The binder, a nanobody, covers a mostly helical surface where hydrophobic side chains lie among charged and polar ones. That surface belongs to an Exiguobacterium protein containing an RNA polymerase alpha subunit C-terminal domain.

Target: MQKRAETDLFLVLAKPAQRALSEHGVTTLQMLETYREDELLQWHGIGPSSIPKLRQLLAEQGLTFHT

Starting nanobody: QVQLQESGGGLEQPGGSLRLSCATSGVTVSTYNMGWYRQAPGKQRELVATFLRIGLTGYADFVEGRFTISRDNAKNTVYLQMNGLRPEDTAVYYCHALKLLRGSSDADEYWGQGTQVTVSS

Co-folded model of the target and the binder:
Amino acid sequence: MQKRAETDLFLVLAKPAQRALSEHGVTTLQMLETYREDELLQWHGIGPSSIPKLRQLLAEQGLTFHT
Amino acid sequence: QVQLQESGGGLEQPGGSLRLSCATSGVTVSTYNMGWYRQAPGKQRELVATFLRIGLTGYADFVEGRFTISRDNAKNTVYLQMNGLRPEDTAVYYCHALKLLRGSSDADEYWGQGTQVTVSS
Repeated sequence: MQKRAETDLFLVLAKPAQRALSEHGVTTLQMLETYREDELLQWHGIGPSSIPKLRQLLAEQGLTFHT
Repeated sequence: QVQLQESGGGLEQPGGSLRLSCATSGVTVSTYNMGWYRQAPGKQRELVATFLRIGLTGYADFVEGRFTISRDNAKNTVYLQMNGLRPEDTAVYYCHALKLLRGSSDADEYWGQGTQVTVSS
């Protein structure tokens, strides 16, 4: 149930971004720590507006993108 | 004791409007991720809208710009303004409060009892 609730957090992203995360198998916030921000920007559907939102979601859990 | 109490449901005509309220006690809404879910008979419960603790909002595709979630911290209440109602919006609407704990292993989760929304065909 908690993992389902994590993917529900992605609802704050635009639909193309939600689809991009799903297509790359991202089902938890912790998985995003293995990607750099510029890596995500290369995914179809991930635009610049998605990154600040994802950064906020990660920071709420003490997580960050890969540097 | 935590309580989420929905109100504002009822019978409406297609194209009409309803405003759902979720009055909360025992929690402070500004510290939870708040949301509205709905469930029609014979269907799975589905997320309608969310208002995250940090202020970000999101809507399911089927909302199509017709609904607006909002939070009033002073009244400890979350709202769902529903405009352009359609018969397929007929469902029980549930208020939902979630606080994810650090580490993602535990969460505080609460549900309201639901309010019926019926849109005539």

All structures and binding changes here come from computation, and none from the lab. Numbering is sequential along each chain, not an antibody scheme.

At the start, the nanobody's framework reaches target D8, L11 and K15. CDR2 covers target L9, L11 and V12 and extends to K53, Q56 and E60, while CDR3 meets target Q2 and Q61. Every substitution is in the nanobody, and each mutant is built on and compared with the reference, the best design so far.

Q: Could T50→Y/Y59→M boost binding?

A: No, predicted binding stays level, and the start remains the reference. In CDR2, the larger Y50 trades threonine's contact with target L11 for D8 and L9, while M59 only grazes target L11, as tyrosine did. Added packing elsewhere brings no net gain.

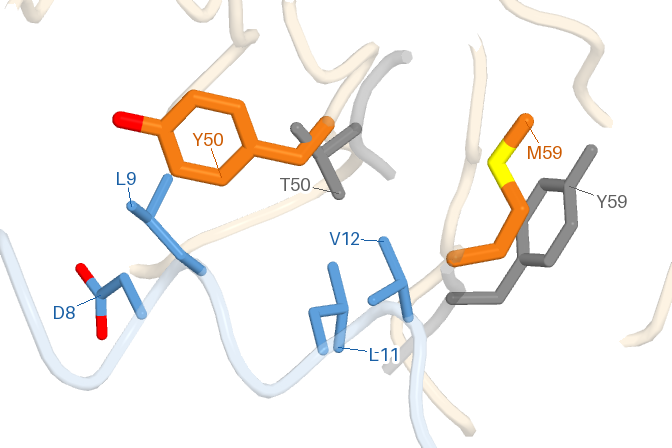
T50→Y/Y59→M near target D8, L9, L11 and V12, with old side chains gray, new ones orange and target residues blue. Only one of the repeated predictions is pictured each time, with dashes for its possible hydrogen bonds; only those that persist from model to model count as bonds in the text.

Q: Should I worry about G58→L/S104→H?

A: Yes, binding is predicted to worsen sharply, with no reliable pose. G58 in CDR2 lay beside target L11 and V12, where leucine may not fit. S104 in CDR3 made a backbone hydrogen bond to target Q2.

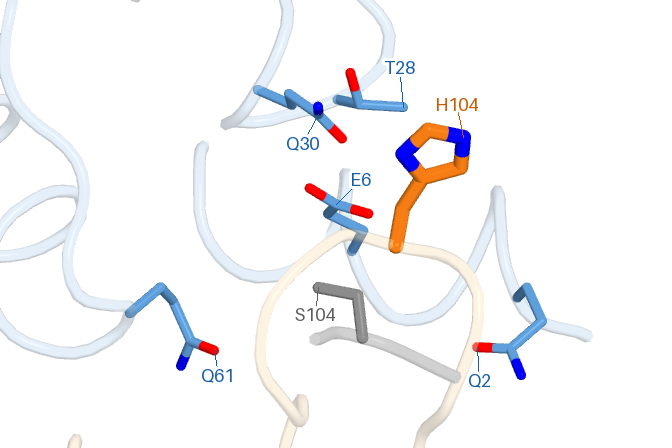
S104→H near target Q2, E6 and Q61.

Q: Weaker or stronger with L56→T/S105→F?

A: Weaker, in prediction, and the pose is uncertain. L56 in CDR2 rested on target V12 and K53, which a shorter, more polar threonine may cover poorly. S105 in CDR3 only brushed target Q2.

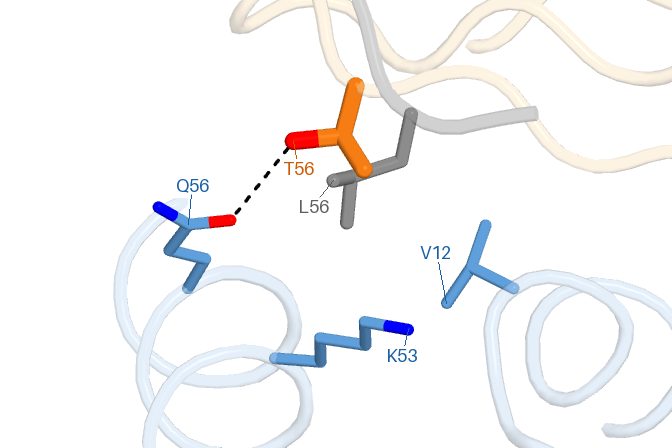
L56→T near target V12, K53 and Q56.

Q: Could I54→T/Y59→F tighten binding?

A: Yes, predicted binding improves greatly, and this becomes the reference. In CDR2, I54 pressed against target Q56 and E60, whereas the smaller T54 just skims Q56. F59, lacking tyrosine's hydroxyl, gains a backbone hydrogen bond with target K15. Binder N33 now hydrogen-bonds to target E60, and binder L98 and L100 settle on target L9 and E60, respectively. Less bulk near E60 may allow this, but neither substitution is tested alone.

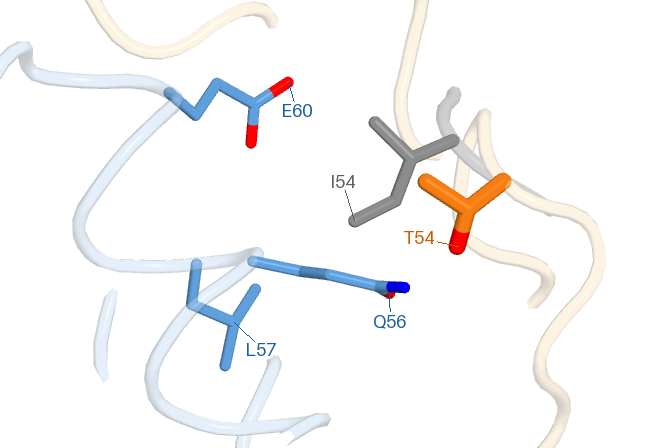
I54→T near target Q56, L57 and E60.

Q: Is L98→I/D106→N cause for concern?

A: Yes, modelled binding falls steeply and no dependable pose emerges. In CDR3, L98 lay against target A5 and L9, while D106 hardly reached target M1. Isoleucine branches closer to the backbone and may fit that patch less well.

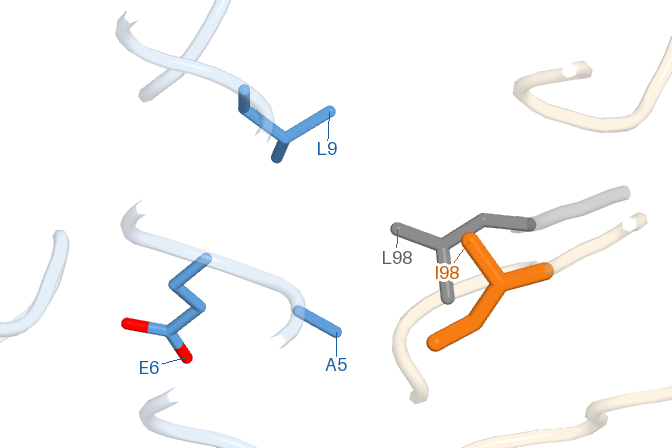
L98→I near target A5, E6 and L9.

Q: Weaker or stronger with L56→I/R102→N?

A: Much weaker, by prediction, with no clear placement. The substitutions reshape L56's contact with target V12 and K53 and shorten CDR3's R102, which leaned on target Q61. Either could be responsible.

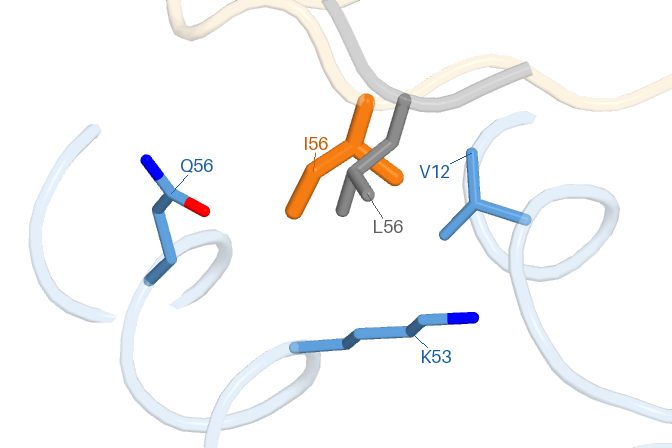
L56→I near target V12, K53 and Q56.

Q: Could N33→K/R102→S raise affinity?

A: No, expected affinity drops greatly, and the pose is unresolved. N33 in CDR1 touched target L9 and hydrogen-bonded to E60. Lysine complements that glutamate's charge but may be too long here, and S102 offers target Q61 little surface.

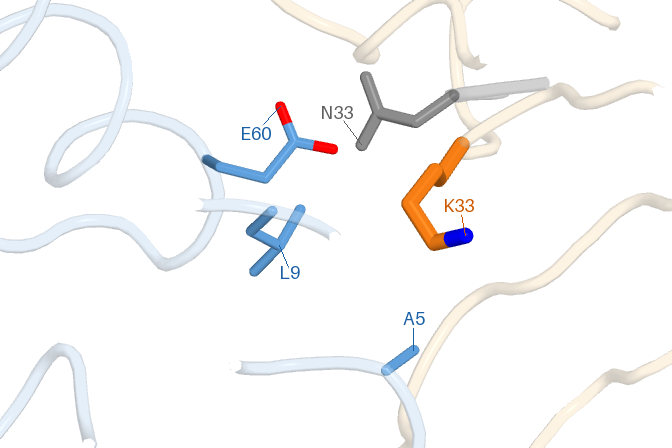
N33→K near target A5, L9 and E60.

Q: Might R53→Q/L101→T harm binding?

A: Yes, binding is predicted to weaken. In CDR2, R53's packing and salt bridge with target E60 give way to a neutral hydrogen bond. Position 101 in CDR3 makes only glancing contact before and after, so the lost charge pair is the likelier cause.

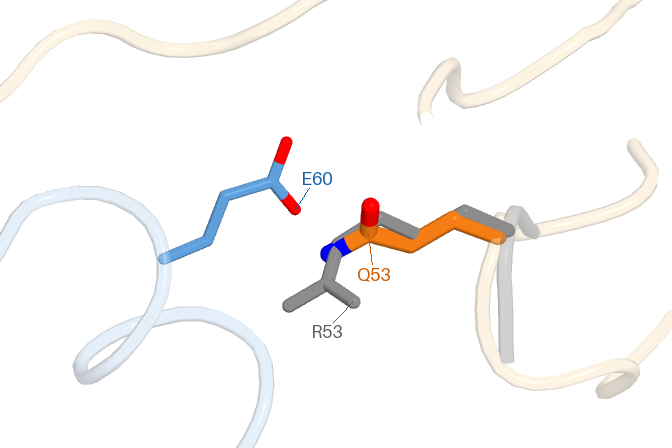
R53→Q beside target E60.

Q: Weaker or stronger with N33→H/L100→Y?

A: Far weaker, as computed. H33 preserves asparagine's contacts. Y100 gains a hydrogen bond to the backbone of target E6 but leaves E60. Binder L52 and L98 both lose target L9, and L98 also loses A5, suggesting that the rings disturb neighbouring hydrophobic packing.

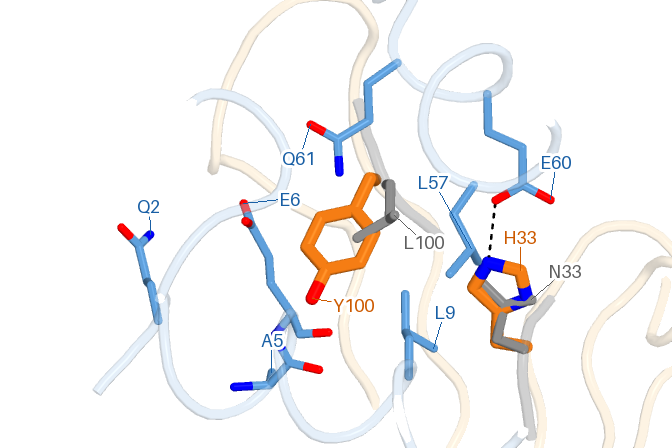
N33→H/L100→Y near target E6, L9, E60 and Q61.

Q: Could L98→G/L100→E improve binding?

A: No, predicted binding falls greatly and the pose shifts. G98 has no side chain to cover target A5 and L9. E100 swaps leucine's broad packing for a backbone hydrogen bond with target Q61, bringing negative charge to an already acidic area. Binder N33 loses its bond to target E60.

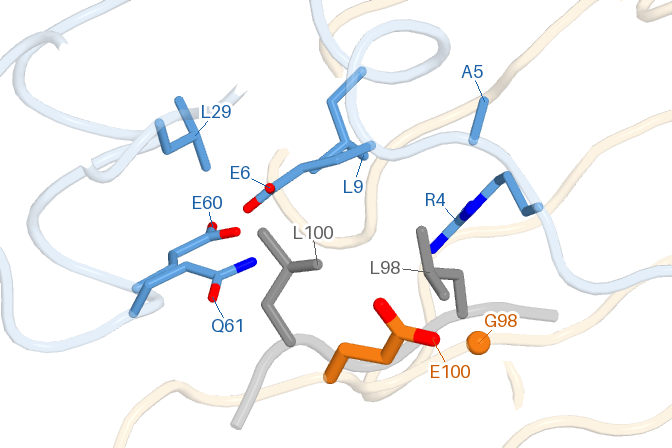
L98→G/L100→E near target A5, E6, L9, E60 and Q61.

Q: Should T54→Q/G103→E worry me?

A: Yes, a large loss of binding is predicted. Q54 reaches the backbone of target Q56 with a hydrogen bond, but E103 in CDR3 loses glycine's backbone-to-backbone bond with target Q61. Glycine's flexibility may be what permits that bond.

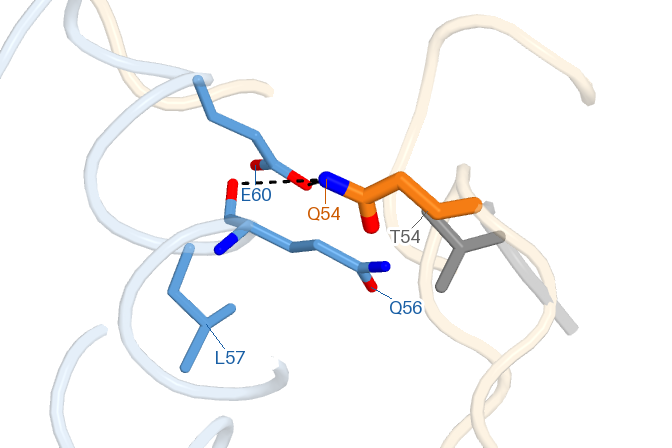
T54→Q near target Q56, L57 and E60.

Q: Weaker or stronger with T54→V/F59→Y?

A: Much weaker, in the model. Nonpolar V54 sits on target Q56 and E60, as isoleucine did, and Y59 loses the backbone bond with target K15. The contacts gained by binder N33, L98 and L100 disappear and CDR3 leans on target Q2, largely restoring the starting interface.

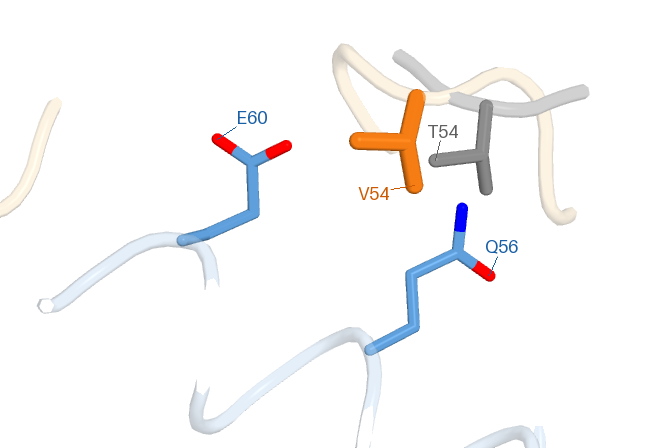
T54→V near target Q56 and E60.

Q: Could L56→M/R102→Y strengthen binding?

A: No, computed binding is far worse. M56 extends leucine's contacts to target Q56 and L57, and Y102 still meets target Q61. However, binder N33, L52 and F59 lose their links to target E60, L9 and K15, respectively, perhaps because the new side chains alter how the nanobody sits.

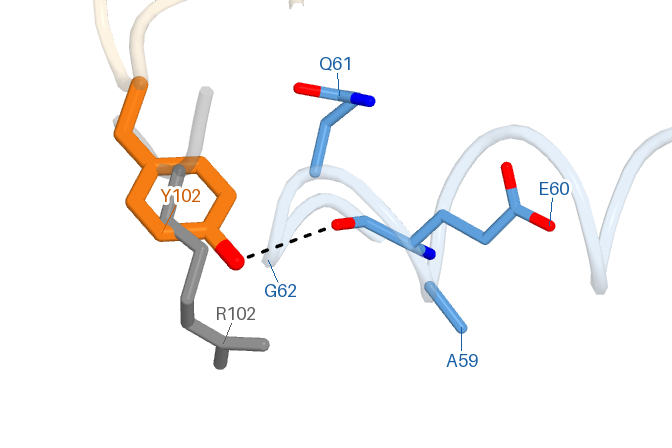
R102→Y near target E60, Q61 and G62.

Q: Should I worry about R102→V/D108→Y?

A: No, binding is predicted to improve, and this becomes the reference. Compact V102 keeps arginine's contact with target Q61 and adds G62, in a loop at the helix end. Position 108 in CDR3 has no lasting target contact either way. Valine's fit is a plausible explanation, though Y108 could act indirectly.

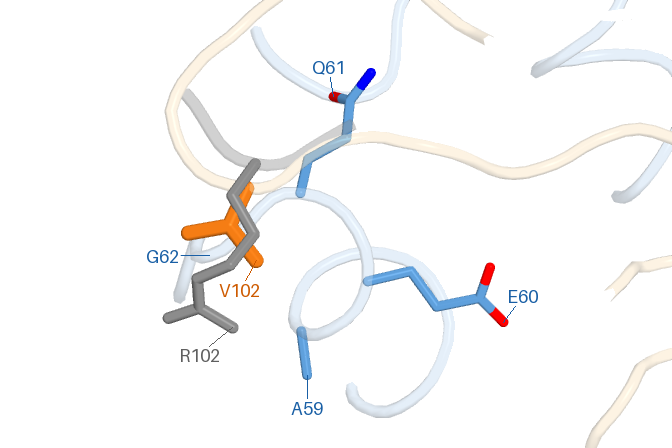
R102→V near target E60, Q61 and G62.

Q: Weaker or stronger with L100→I/L101→R?

A: Far weaker, by prediction, without a trustworthy pose. L100 lay on target E60 and Q61, which L101 only brushed. Altered branching at 100 or a long, charged side chain at 101 may unsettle CDR3.

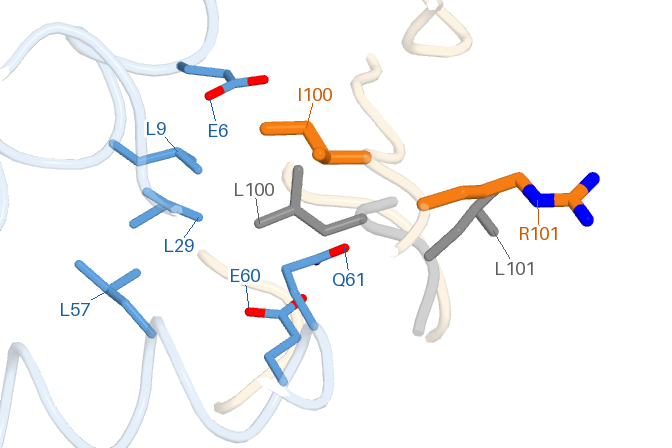
L100→I/L101→R near target L9, E60 and Q61.

Q: Could L52→W/T54→I boost affinity?

A: No, predicted affinity falls sharply and placement is uncertain. Tryptophan may overcrowd target L9 and V12, where CDR2's L52 nestled, and I54 returns nonpolar bulk beside target Q56.

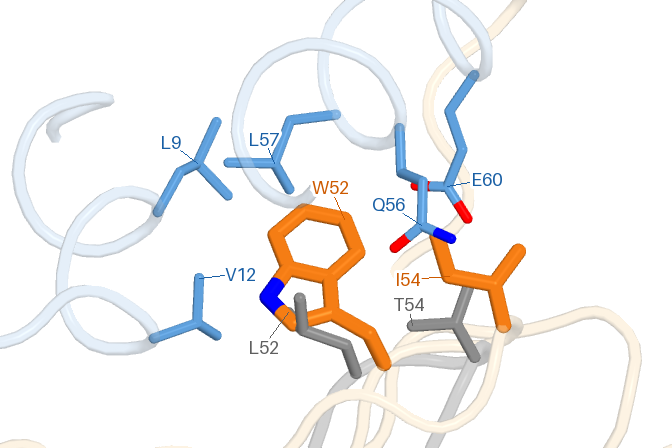
L52→W/T54→I near target L9, V12, Q56 and E60.

Q: Is L100→M/L101→M a risk to binding?

A: Yes, modelled binding is much worse, with no convincing pose. Methionine keeps both positions hydrophobic, so leucine's shape beside target E60 and Q61 may matter, though no new contacts are available to confirm this.

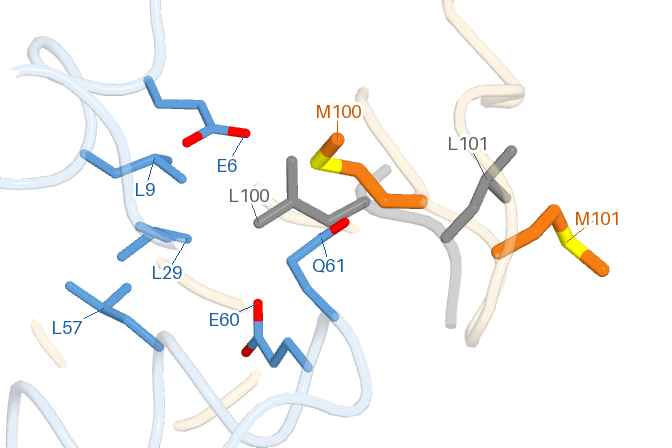
L100→M/L101→M near target L9, E60 and Q61.

Q: Weaker or stronger with R53→Y/E109→F?

A: Much weaker, as predicted, and the pose is in doubt. Tyrosine cannot reproduce R53's salt bridge with target E60. E109 in CDR3 only skimmed target A5, but its replacement may contribute too.

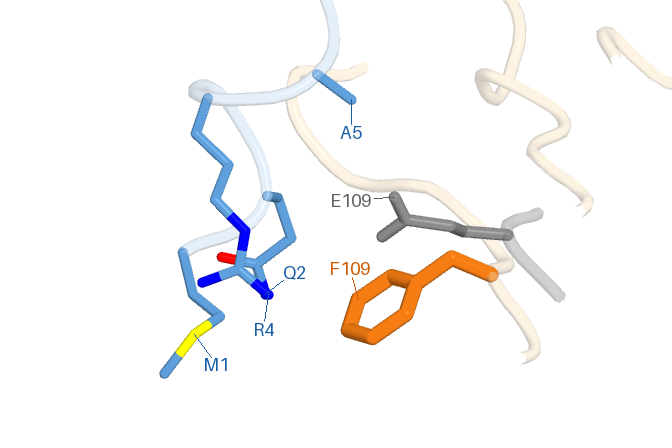
E109→F near target Q2, R4 and A5.

Q: Could T50→P/G58→S enhance binding?

A: No, expected binding declines greatly. P50 still touches target L11, and S58 turns glycine's faint contact into packing on L11 and V12 plus a hydrogen bond to L11's backbone. Yet binder F59 loses its bond with target K15, and binder D61 no longer packs against it. Proline or the loss of glycine may distort this stretch.

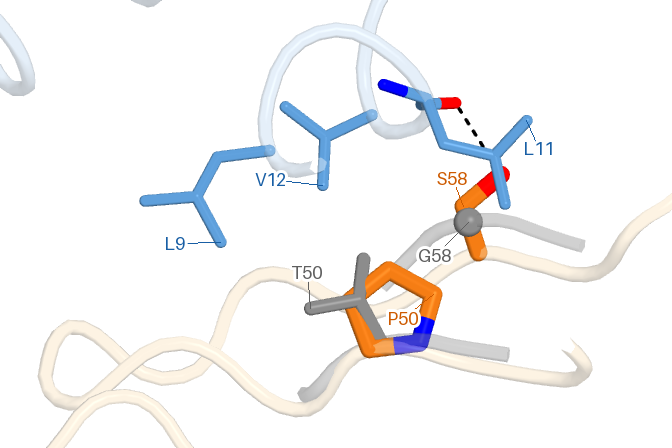
T50→P/G58→S near target L9, L11 and V12.

The best design carries I54→T/Y59→F/R102→V/D108→Y. It has a confidently modelled interface and is predicted to bind far better than the start.

Final nanobody: QVQLQESGGGLEQPGGSLRLSCATSGVTVSTYNMGWYRQAPGKQRELVATFLRTGLTGFADFVEGRFTISRDNAKNTVYLQMNGLRPEDTAVYYCHALKLLVGSSDAYEYWGQGTQVTVSS

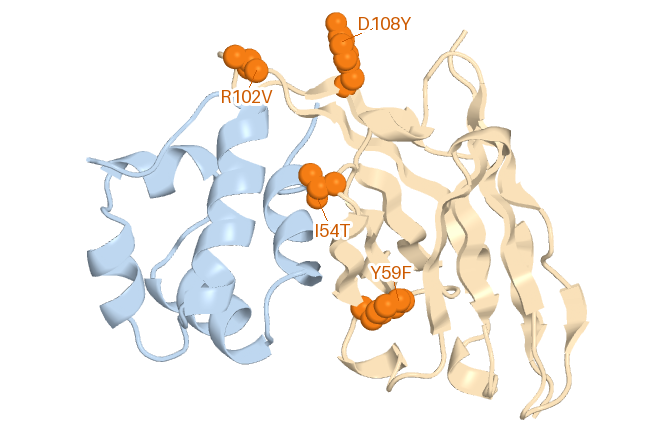
The final complex, with the target pale blue, the binder pale orange and side chains that differ from the start as orange spheres.

The predictions favor moderately sized side chains over the target's hydrophobic patch of A5, L9, L11 and V12: binder leucines at 47, 52, 56 and 98, with T50 alongside. Polar partners surround them. Binder Y37 hydrogen-bonds to target D8, binder F59 and D61 hold target K15, and binder N33 and positively charged R53 engage target E60, with small, polar T54 nearby. Around target Q61 and G62, the favored binder residues are L100, compact V102 and flexible G103.

Because substitutions come in pairs, individual preferences remain inferences. Still, the predictions argue against replacing binder leucines 52, 56, 98 and 100, even with similar residues, removing the charge at 53, or adding side chains at glycines 58 and 103. They also disfavor gaining a local contact at the cost of the hydrogen bonds to target K15, E60 or Q61.